User: The target is a bacterial putative pre-16S rRNA nuclease: MIKTVLGFDFGTKYIGVAVGYTSPLMAQPLTSLIAQKGEPPWKEIDTLIKTWSPDALIVGMPLNMDGSEQPMTQSAGLFSENLKQRFHLPIFAVDERLTTIEARARLFSSGGYKALQKKAIDSVSAQLIVEMWLESTRYE
The starting binder is a nanobody, numbered sequentially along its chain: QLQLVESGGGLVQAGGSMRLSCAASGSISISKMGWHRQAPGKQRELVAAIQVAWTDYDDSVKGRFTISRDNTKNTVYLQMNSLKVEDTAVYYCARFSMLTGEPYYWGQGTQVTVSS

Backbone model:
Amino acid sequence: MIKTVLGFDFGTKYIGVAVGYTSPLMAQPLTSLIAQKGEPPWKEIDTLIKTWSPDALIVGMPLNMDGSEQPMTQSAGLFSENLKQRFHLPIFAVDERLTTIEARARLFSSGGYKALQKKAIDSVSAQLIVEMWLESTRYE
Amino acid sequence: QLQLVESGGGLVQAGGSMRLSCAASGSISISKMGWHRQAPGKQRELVAAIQVAWTDYDDSVKGRFTISRDNTKNTVYLQMNSLKVEDTAVYYCARFSMLTGEPYYWGQGTQVTVSS
């Protein structure tokens, strides 16, 4: 039974992180990690996984708005494969084509232009990725 | 109720190619879908999985099999190249549960037989 998840908004410079729960259904942003030249900070990711003990990992898959792949799609796929091999947890993918737009809107609603810091946008985008995954569990 | 219907199986000579299709009665755009196979006397095993653009393959089929999907037709495909006798099995399309991480909906299966 999946009870706790970590969600990732993968980027080559920053990786947004959020946690999610299936009972009750909720997600919260955690942090934004710094990746150096596309190399994820695996030590920090390992610490997050040990701290939160997730049952599954969720990764956003960036696509072009027409649904076609872009170079970042391949990088997110490689990140997902590395997560599977390193941590041996189930991996789920989420289509993230609109999450950055919604993250900006959500932050602007709560704190105006001052809330639109890059670090906050990354972690709220990861929260939205987890929320999209959680919502899809309701169709089972 | 989601229904999964496999097609495209049959007899093929070793070294040949075959494409399996799995038509779903509803949308699969947000779903994790997979192909599994069961050889006689063996347990059903994962062959390939796809969700959004991410794909995962069993080591025994990497480089020979390709999973893909067409969301407009609600169909998942398995292109099988360089087939070997040991690929002989019943192939099942499956939808994964996001609550358990395990397959919970199965098609009826399609037989693939690879002759030497």

Expert: All structures and outcomes here come from computation, not from experiment.

User: What does W54L do as a first step?

Expert: W54L is predicted to be helpful and becomes the reference, the design that the next changes build on. In CDR2, Trp54 lies against the target's Met61, Gly77, Ser80 and Ile91. Leucine keeps Met61 and Ser80 and trades the others for Ala93, suggesting that a smaller hydrophobic side chain fits better between helix and strands.

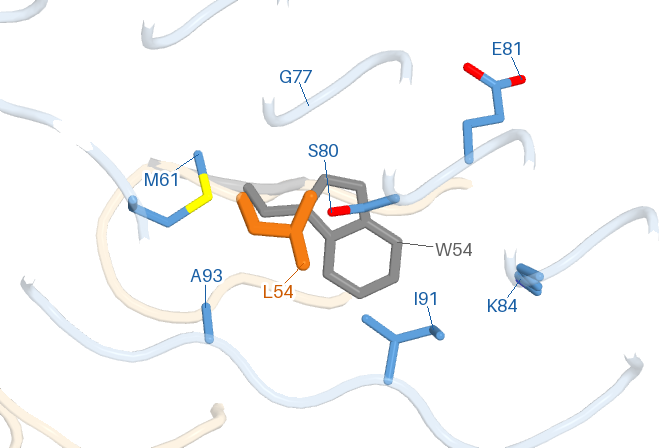
W54L near target Met61, Ser80 and Ala93, with the old side chain gray, the new one orange and target residues blue. These views use one predicted model apiece and draw its polar contacts as dashes; the discussion ignores those that don't recur across predictions.

User: What about M98H, in CDR3?

Expert: It is expected to hurt. Met98 rests on the target's Phe92, Trp133 and Ser136, with a backbone hydrogen bond to Glu140. Histidine retains that bond and the aromatic contacts, and adds hydrogen bonds to Trp133 and Ser136. These apparently cannot replace methionine's flexible, nonpolar fit.

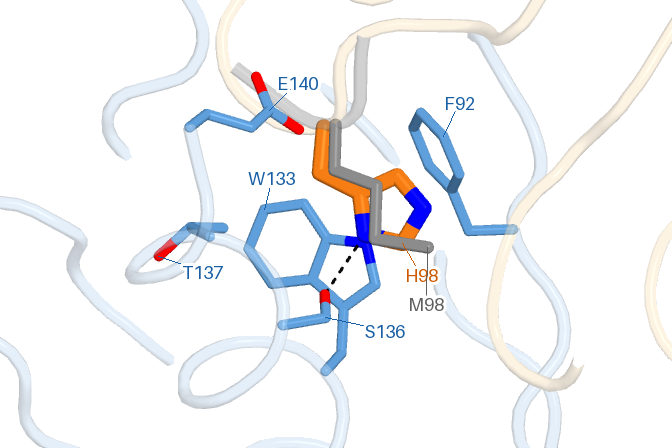
M98H beside target Phe92, Trp133 and Ser136.

User: And L54V?

Expert: The modelled interaction gets much weaker. Leu54 reaches the target's Met61, Ser80 and Ala93, whereas the valine variant has no reliable placement. Valine may be too short to fill this space.

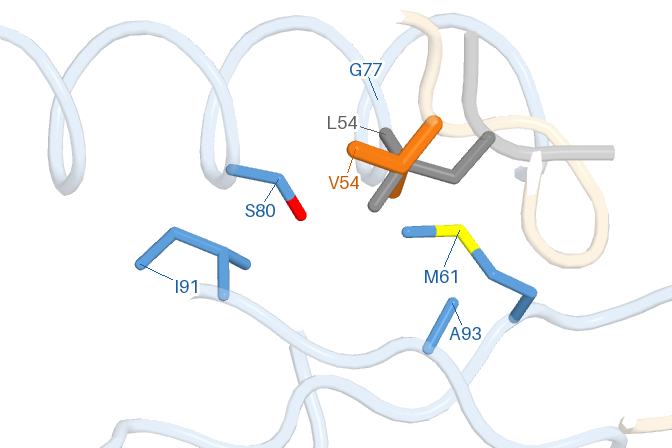
L54V near target Met61, Ser80 and Ala93.

User: How does A53Y fare?

Expert: It comes out far behind in the prediction. Ala53 in CDR2 sits against Glu69 in a target loop. With tyrosine, no convincing complex emerges, perhaps because the ring lacks room.

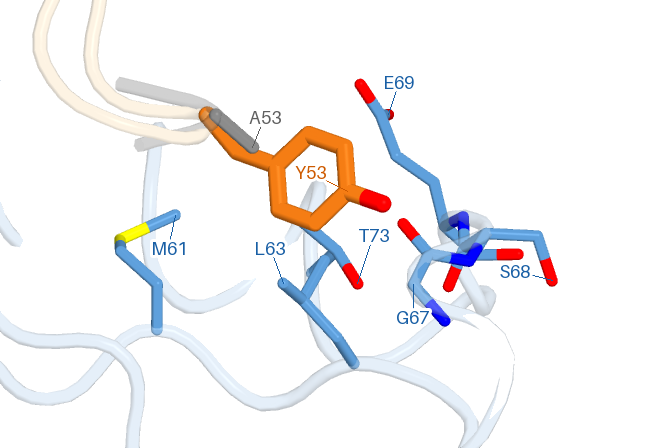
A53Y laid onto the reference pose, near target Leu63, Glu69 and Thr73.

User: What happens with Q51M?

Expert: It is predicted to be very damaging. Gln51 in CDR2 touches the target's Phe92 and Ala93 and hydrogen-bonds to the Ala93 backbone. Methionine lacks the amide for that bond, which may be why the binder's position becomes uncertain.

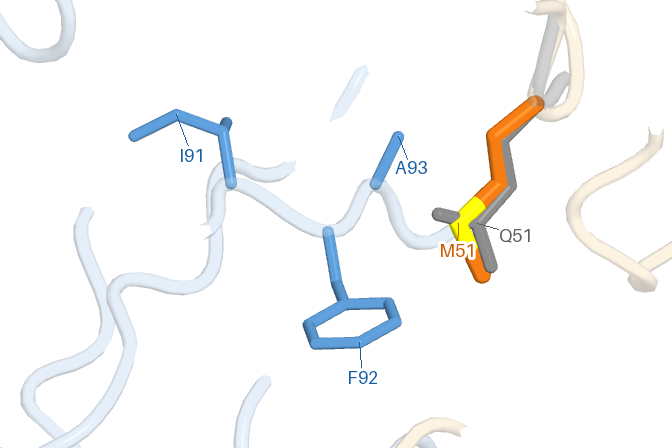
Q51M overlaid on the reference pose, beside target Ile91, Phe92 and Ala93.

User: And L99Y, in CDR3?

Expert: It is expected to hurt badly. Leu99 leans on the target's Glu140, while its backbone hydrogen-bonds to Glu140 and the Ile2 backbone. Tyrosine yields no dependable structure, so the cause is unclear.

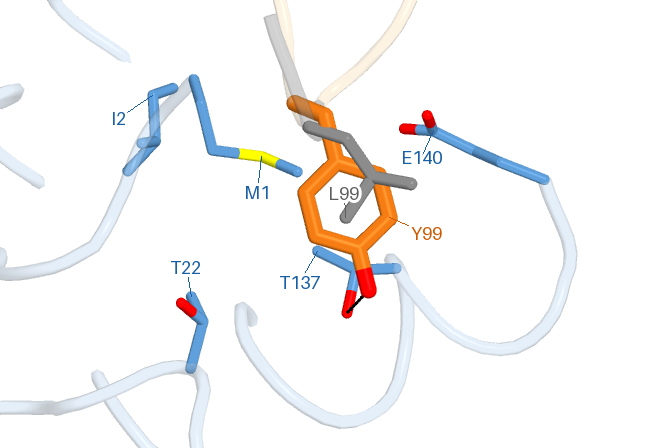
L99Y near target Met1, Ile2 and Glu140.

User: What about L99V?

Expert: This also falls far behind in the prediction. Valine keeps the backbone pairing with target Ile2 and touches Met1 and Glu140, but loses the hydrogen bond to Glu140. Branching next to the backbone may shift the loop.

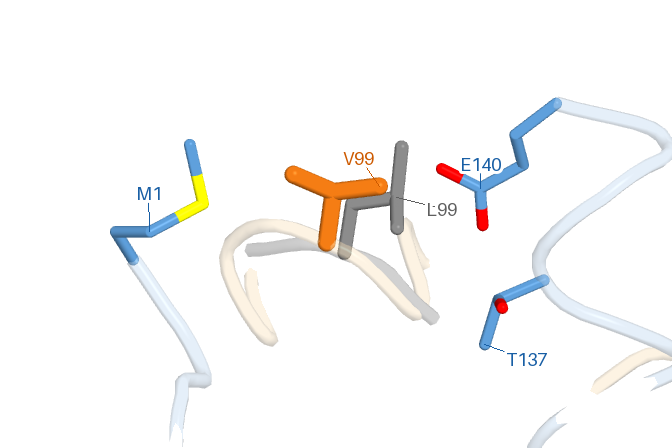
L99V beside target Met1, Thr137 and Glu140.

User: What does S97T do?

Expert: It is predicted to be very harmful. Ser97 in CDR3 hydrogen-bonds to the target's Glu140. Threonine also has a hydroxyl, yet the variant cannot be placed with confidence, hinting that the added methyl disturbs the loop.

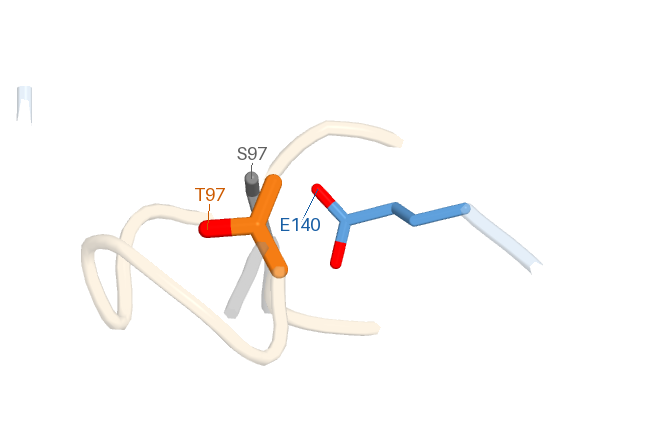
S97T laid onto the reference pose, near target Glu140.

User: And M98P?

Expert: The modelled interaction gets far weaker, with no trustworthy arrangement of the complex. Proline restricts the backbone, removes its amide hydrogen and probably cannot match methionine's reach toward the target's Phe92 and Trp133.

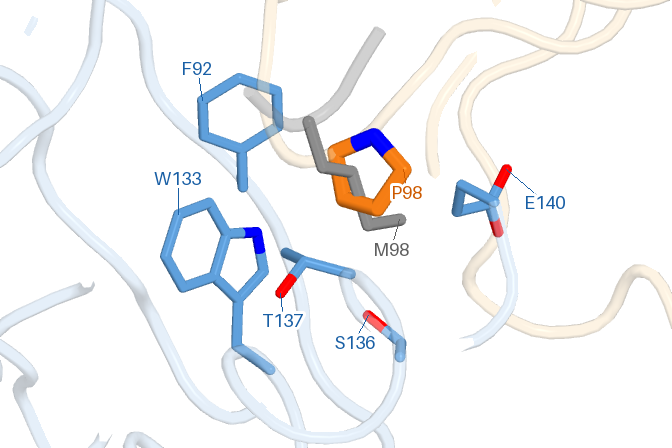
M98P near target Phe92, Trp133 and Glu140.

User: How about M98I?

Expert: It is predicted to be severely damaging. Methionine's contacts with the target's aromatic patch give way to an uncertain pose. Hydrophobicity alone seems insufficient, and an unbranched shape may matter.

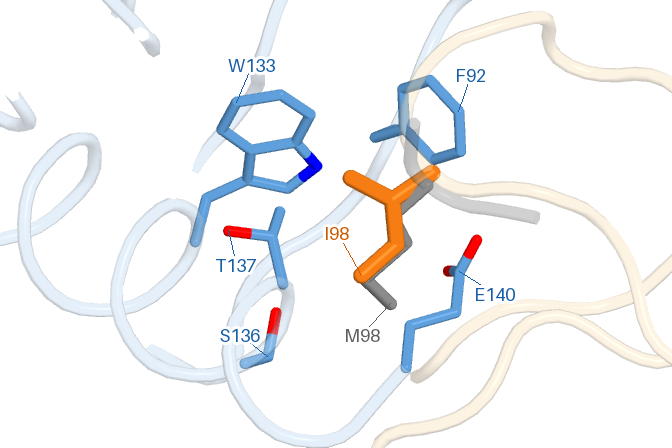
M98I overlaid on the reference pose, beside target Phe92, Trp133 and Ser136.

User: What does I30R do in CDR1?

Expert: It comes out ahead in the prediction, making W54L+I30R the reference. Both isoleucine and arginine only graze the target's Ser136, so the contacts do not explain the gain.

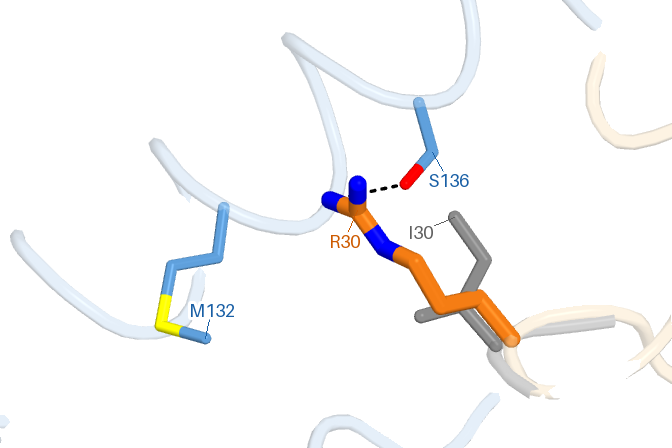
I30R near target Met132 and Ser136.

User: And R30Y?

Expert: It is predicted to be tolerated, finishing about level, so Arg30 stays. Tyrosine settles against the target's Asp95 where arginine skims Ser136, but the new contact brings no evident advantage.

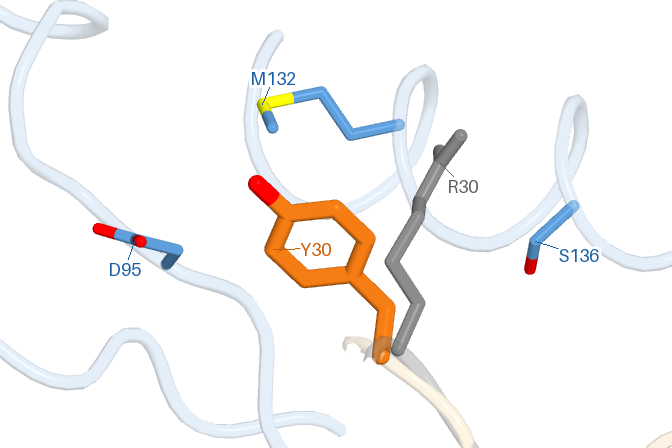
R30Y near target Asp95, Met132 and Ser136.

User: How does L99W fare?

Expert: It is expected to hurt. In this reference, Leu99 pairs its backbone with that of target Ile2. Tryptophan preserves this, touches Met1, Thr22, Thr137 and Glu140, and hydrogen-bonds to Glu140. The added contacts leave the loss unexplained, and since tyrosine and valine bring steeper drops, size alone is no guide.

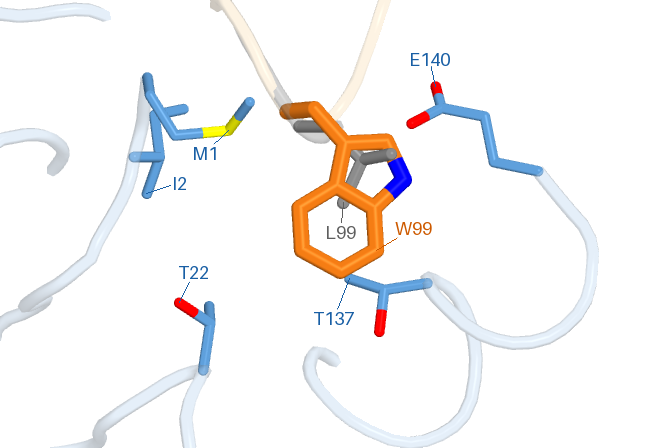
L99W among target Met1, Ile2, Thr22, Thr137 and Glu140.

User: What about Y104D?

Expert: The modelled interaction gets stronger, and W54L+I30R+Y104D becomes the reference. Tyr104 in CDR3 makes only slight contact with the target's Glu140. Aspartate puts a negative charge near that glutamate, which would normally repel it, so the benefit is not apparent from the contacts.

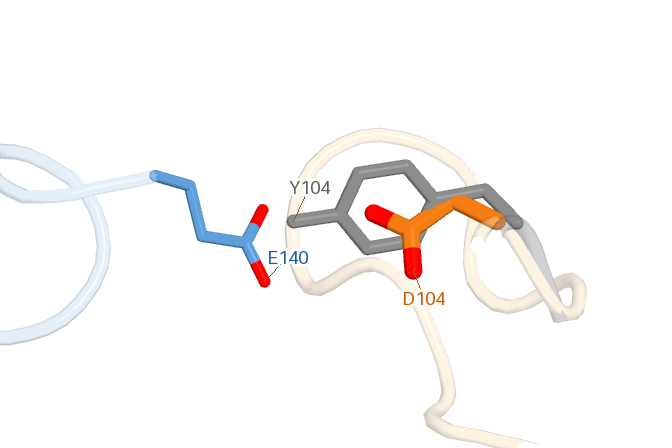
Y104D beside target Glu140.

User: And M98D?

Expert: It is predicted to be harmful. Met98 now nestles against the target's Phe92, Trp133, Ser136, Thr137 and Glu140. Aspartate keeps Trp133 and Glu140 and hydrogen-bonds to Ser136, but loses Phe92 and cedes Thr137 to the binder's Leu99. Reduced nonpolar contact and a like charge beside Glu140 plausibly outweigh the new bond.

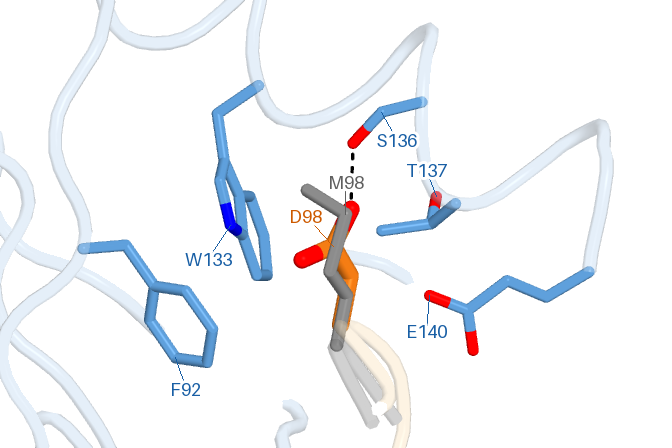
M98D near target Phe92, Trp133, Ser136 and Glu140.

User: What happens with V52W?

Expert: It comes out behind in the prediction. Val52 in CDR2 covers Met61, Ala93, Val94 and Asp95 on the target's strands. Tryptophan loses Met61 while keeping the rest, perhaps because its ring cannot tuck in as closely.

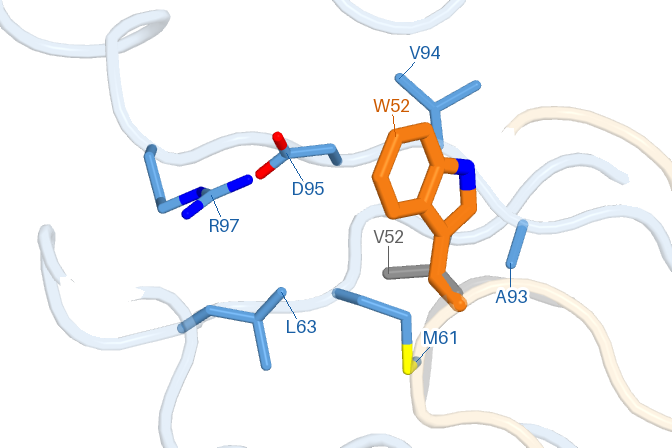
V52W against target Met61, Ala93, Val94 and Asp95.

User: How about T100S?

Expert: It is predicted to be harmless but no real improvement, so Thr100 stays. Either residue in this CDR3 position just brushes the target's Ile2, suggesting that threonine's methyl contributes little.

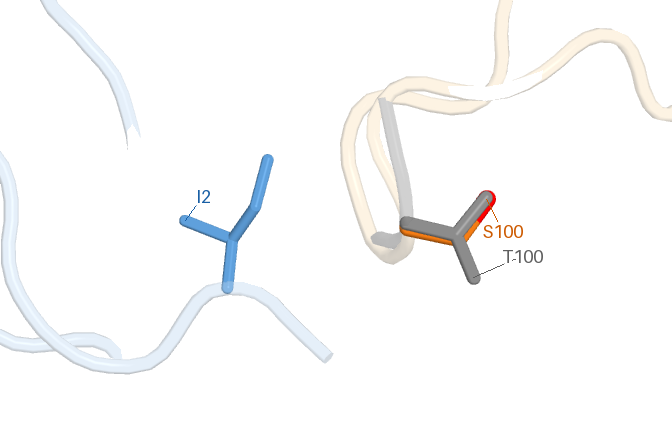
T100S beside target Ile2.

User: And S97D?

Expert: It is expected to hurt greatly. In this reference, Ser97 has only glancing contact with the target's Phe92 and Glu140, and aspartate only with Phe92. However, neighbouring Met98 loses target Ser136, Thr137 and its backbone bond to Glu140, although the binder's Leu99 picks up Thr22 and Thr137. Together with S97T, this suggests that a small serine helps position CDR3.

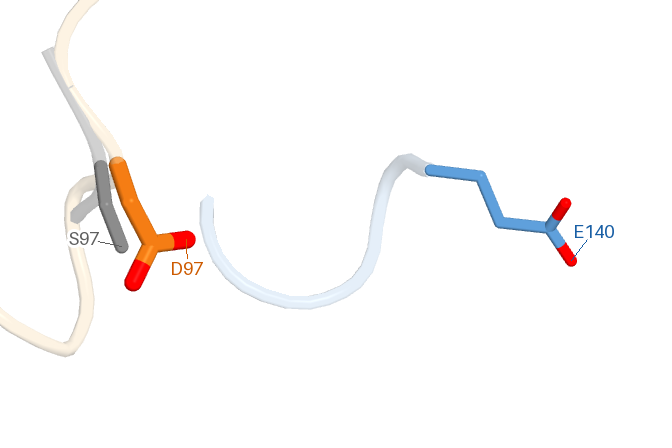
S97D near target Glu140.

User: Which design ranks highest overall?

Expert: W54L+I30R+Y104D, which comes out far ahead of the start in the prediction and has a confidently modelled interface. Its sequence is: QLQLVESGGGLVQAGGSMRLSCAASGSISRSKMGWHRQAPGKQRELVAAIQVALTDYDDSVKGRFTISRDNTKNTVYLQMNSLKVEDTAVYYCARFSMLTGEPDYWGQGTQVTVSS

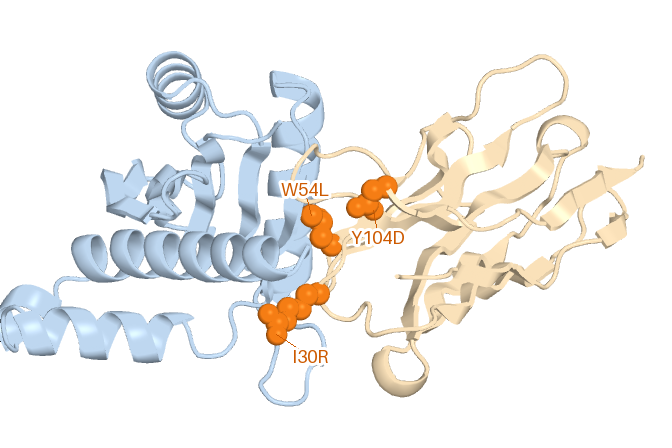
The final complex, with the target pale blue, the binder pale orange and the W54L+I30R+Y104D side chains as orange spheres.

User: What does this target want from a binder?

Expert: The predictions favor polar side chains that bond to the backbone of a target strand: Lys32 to Ile91, and Gln51 to Ala93. Beside them, they favor modest nonpolar residues, with Val52 and Leu54 over target Met61 and Ala93, and a small Ala53 against Glu69. The binder's Asp56 and Lys62 form modelled salt bridges with target Lys84 and Glu81 respectively, though no step tests them or Lys32.

In CDR3, the predictions favor serine at 97, flexible methionine at 98 against target Phe92 and Trp133, and leucine at 99, its backbone paired with target Ile2. At the rim, they prefer aspartate over tyrosine at 104 and accept arginine or tyrosine at 30 and threonine or serine at 100. They argue against large rings at 52 to 54, valine at 54, losing the amide at 51, and every replacement tried at 97 to 99, even those that add contacts.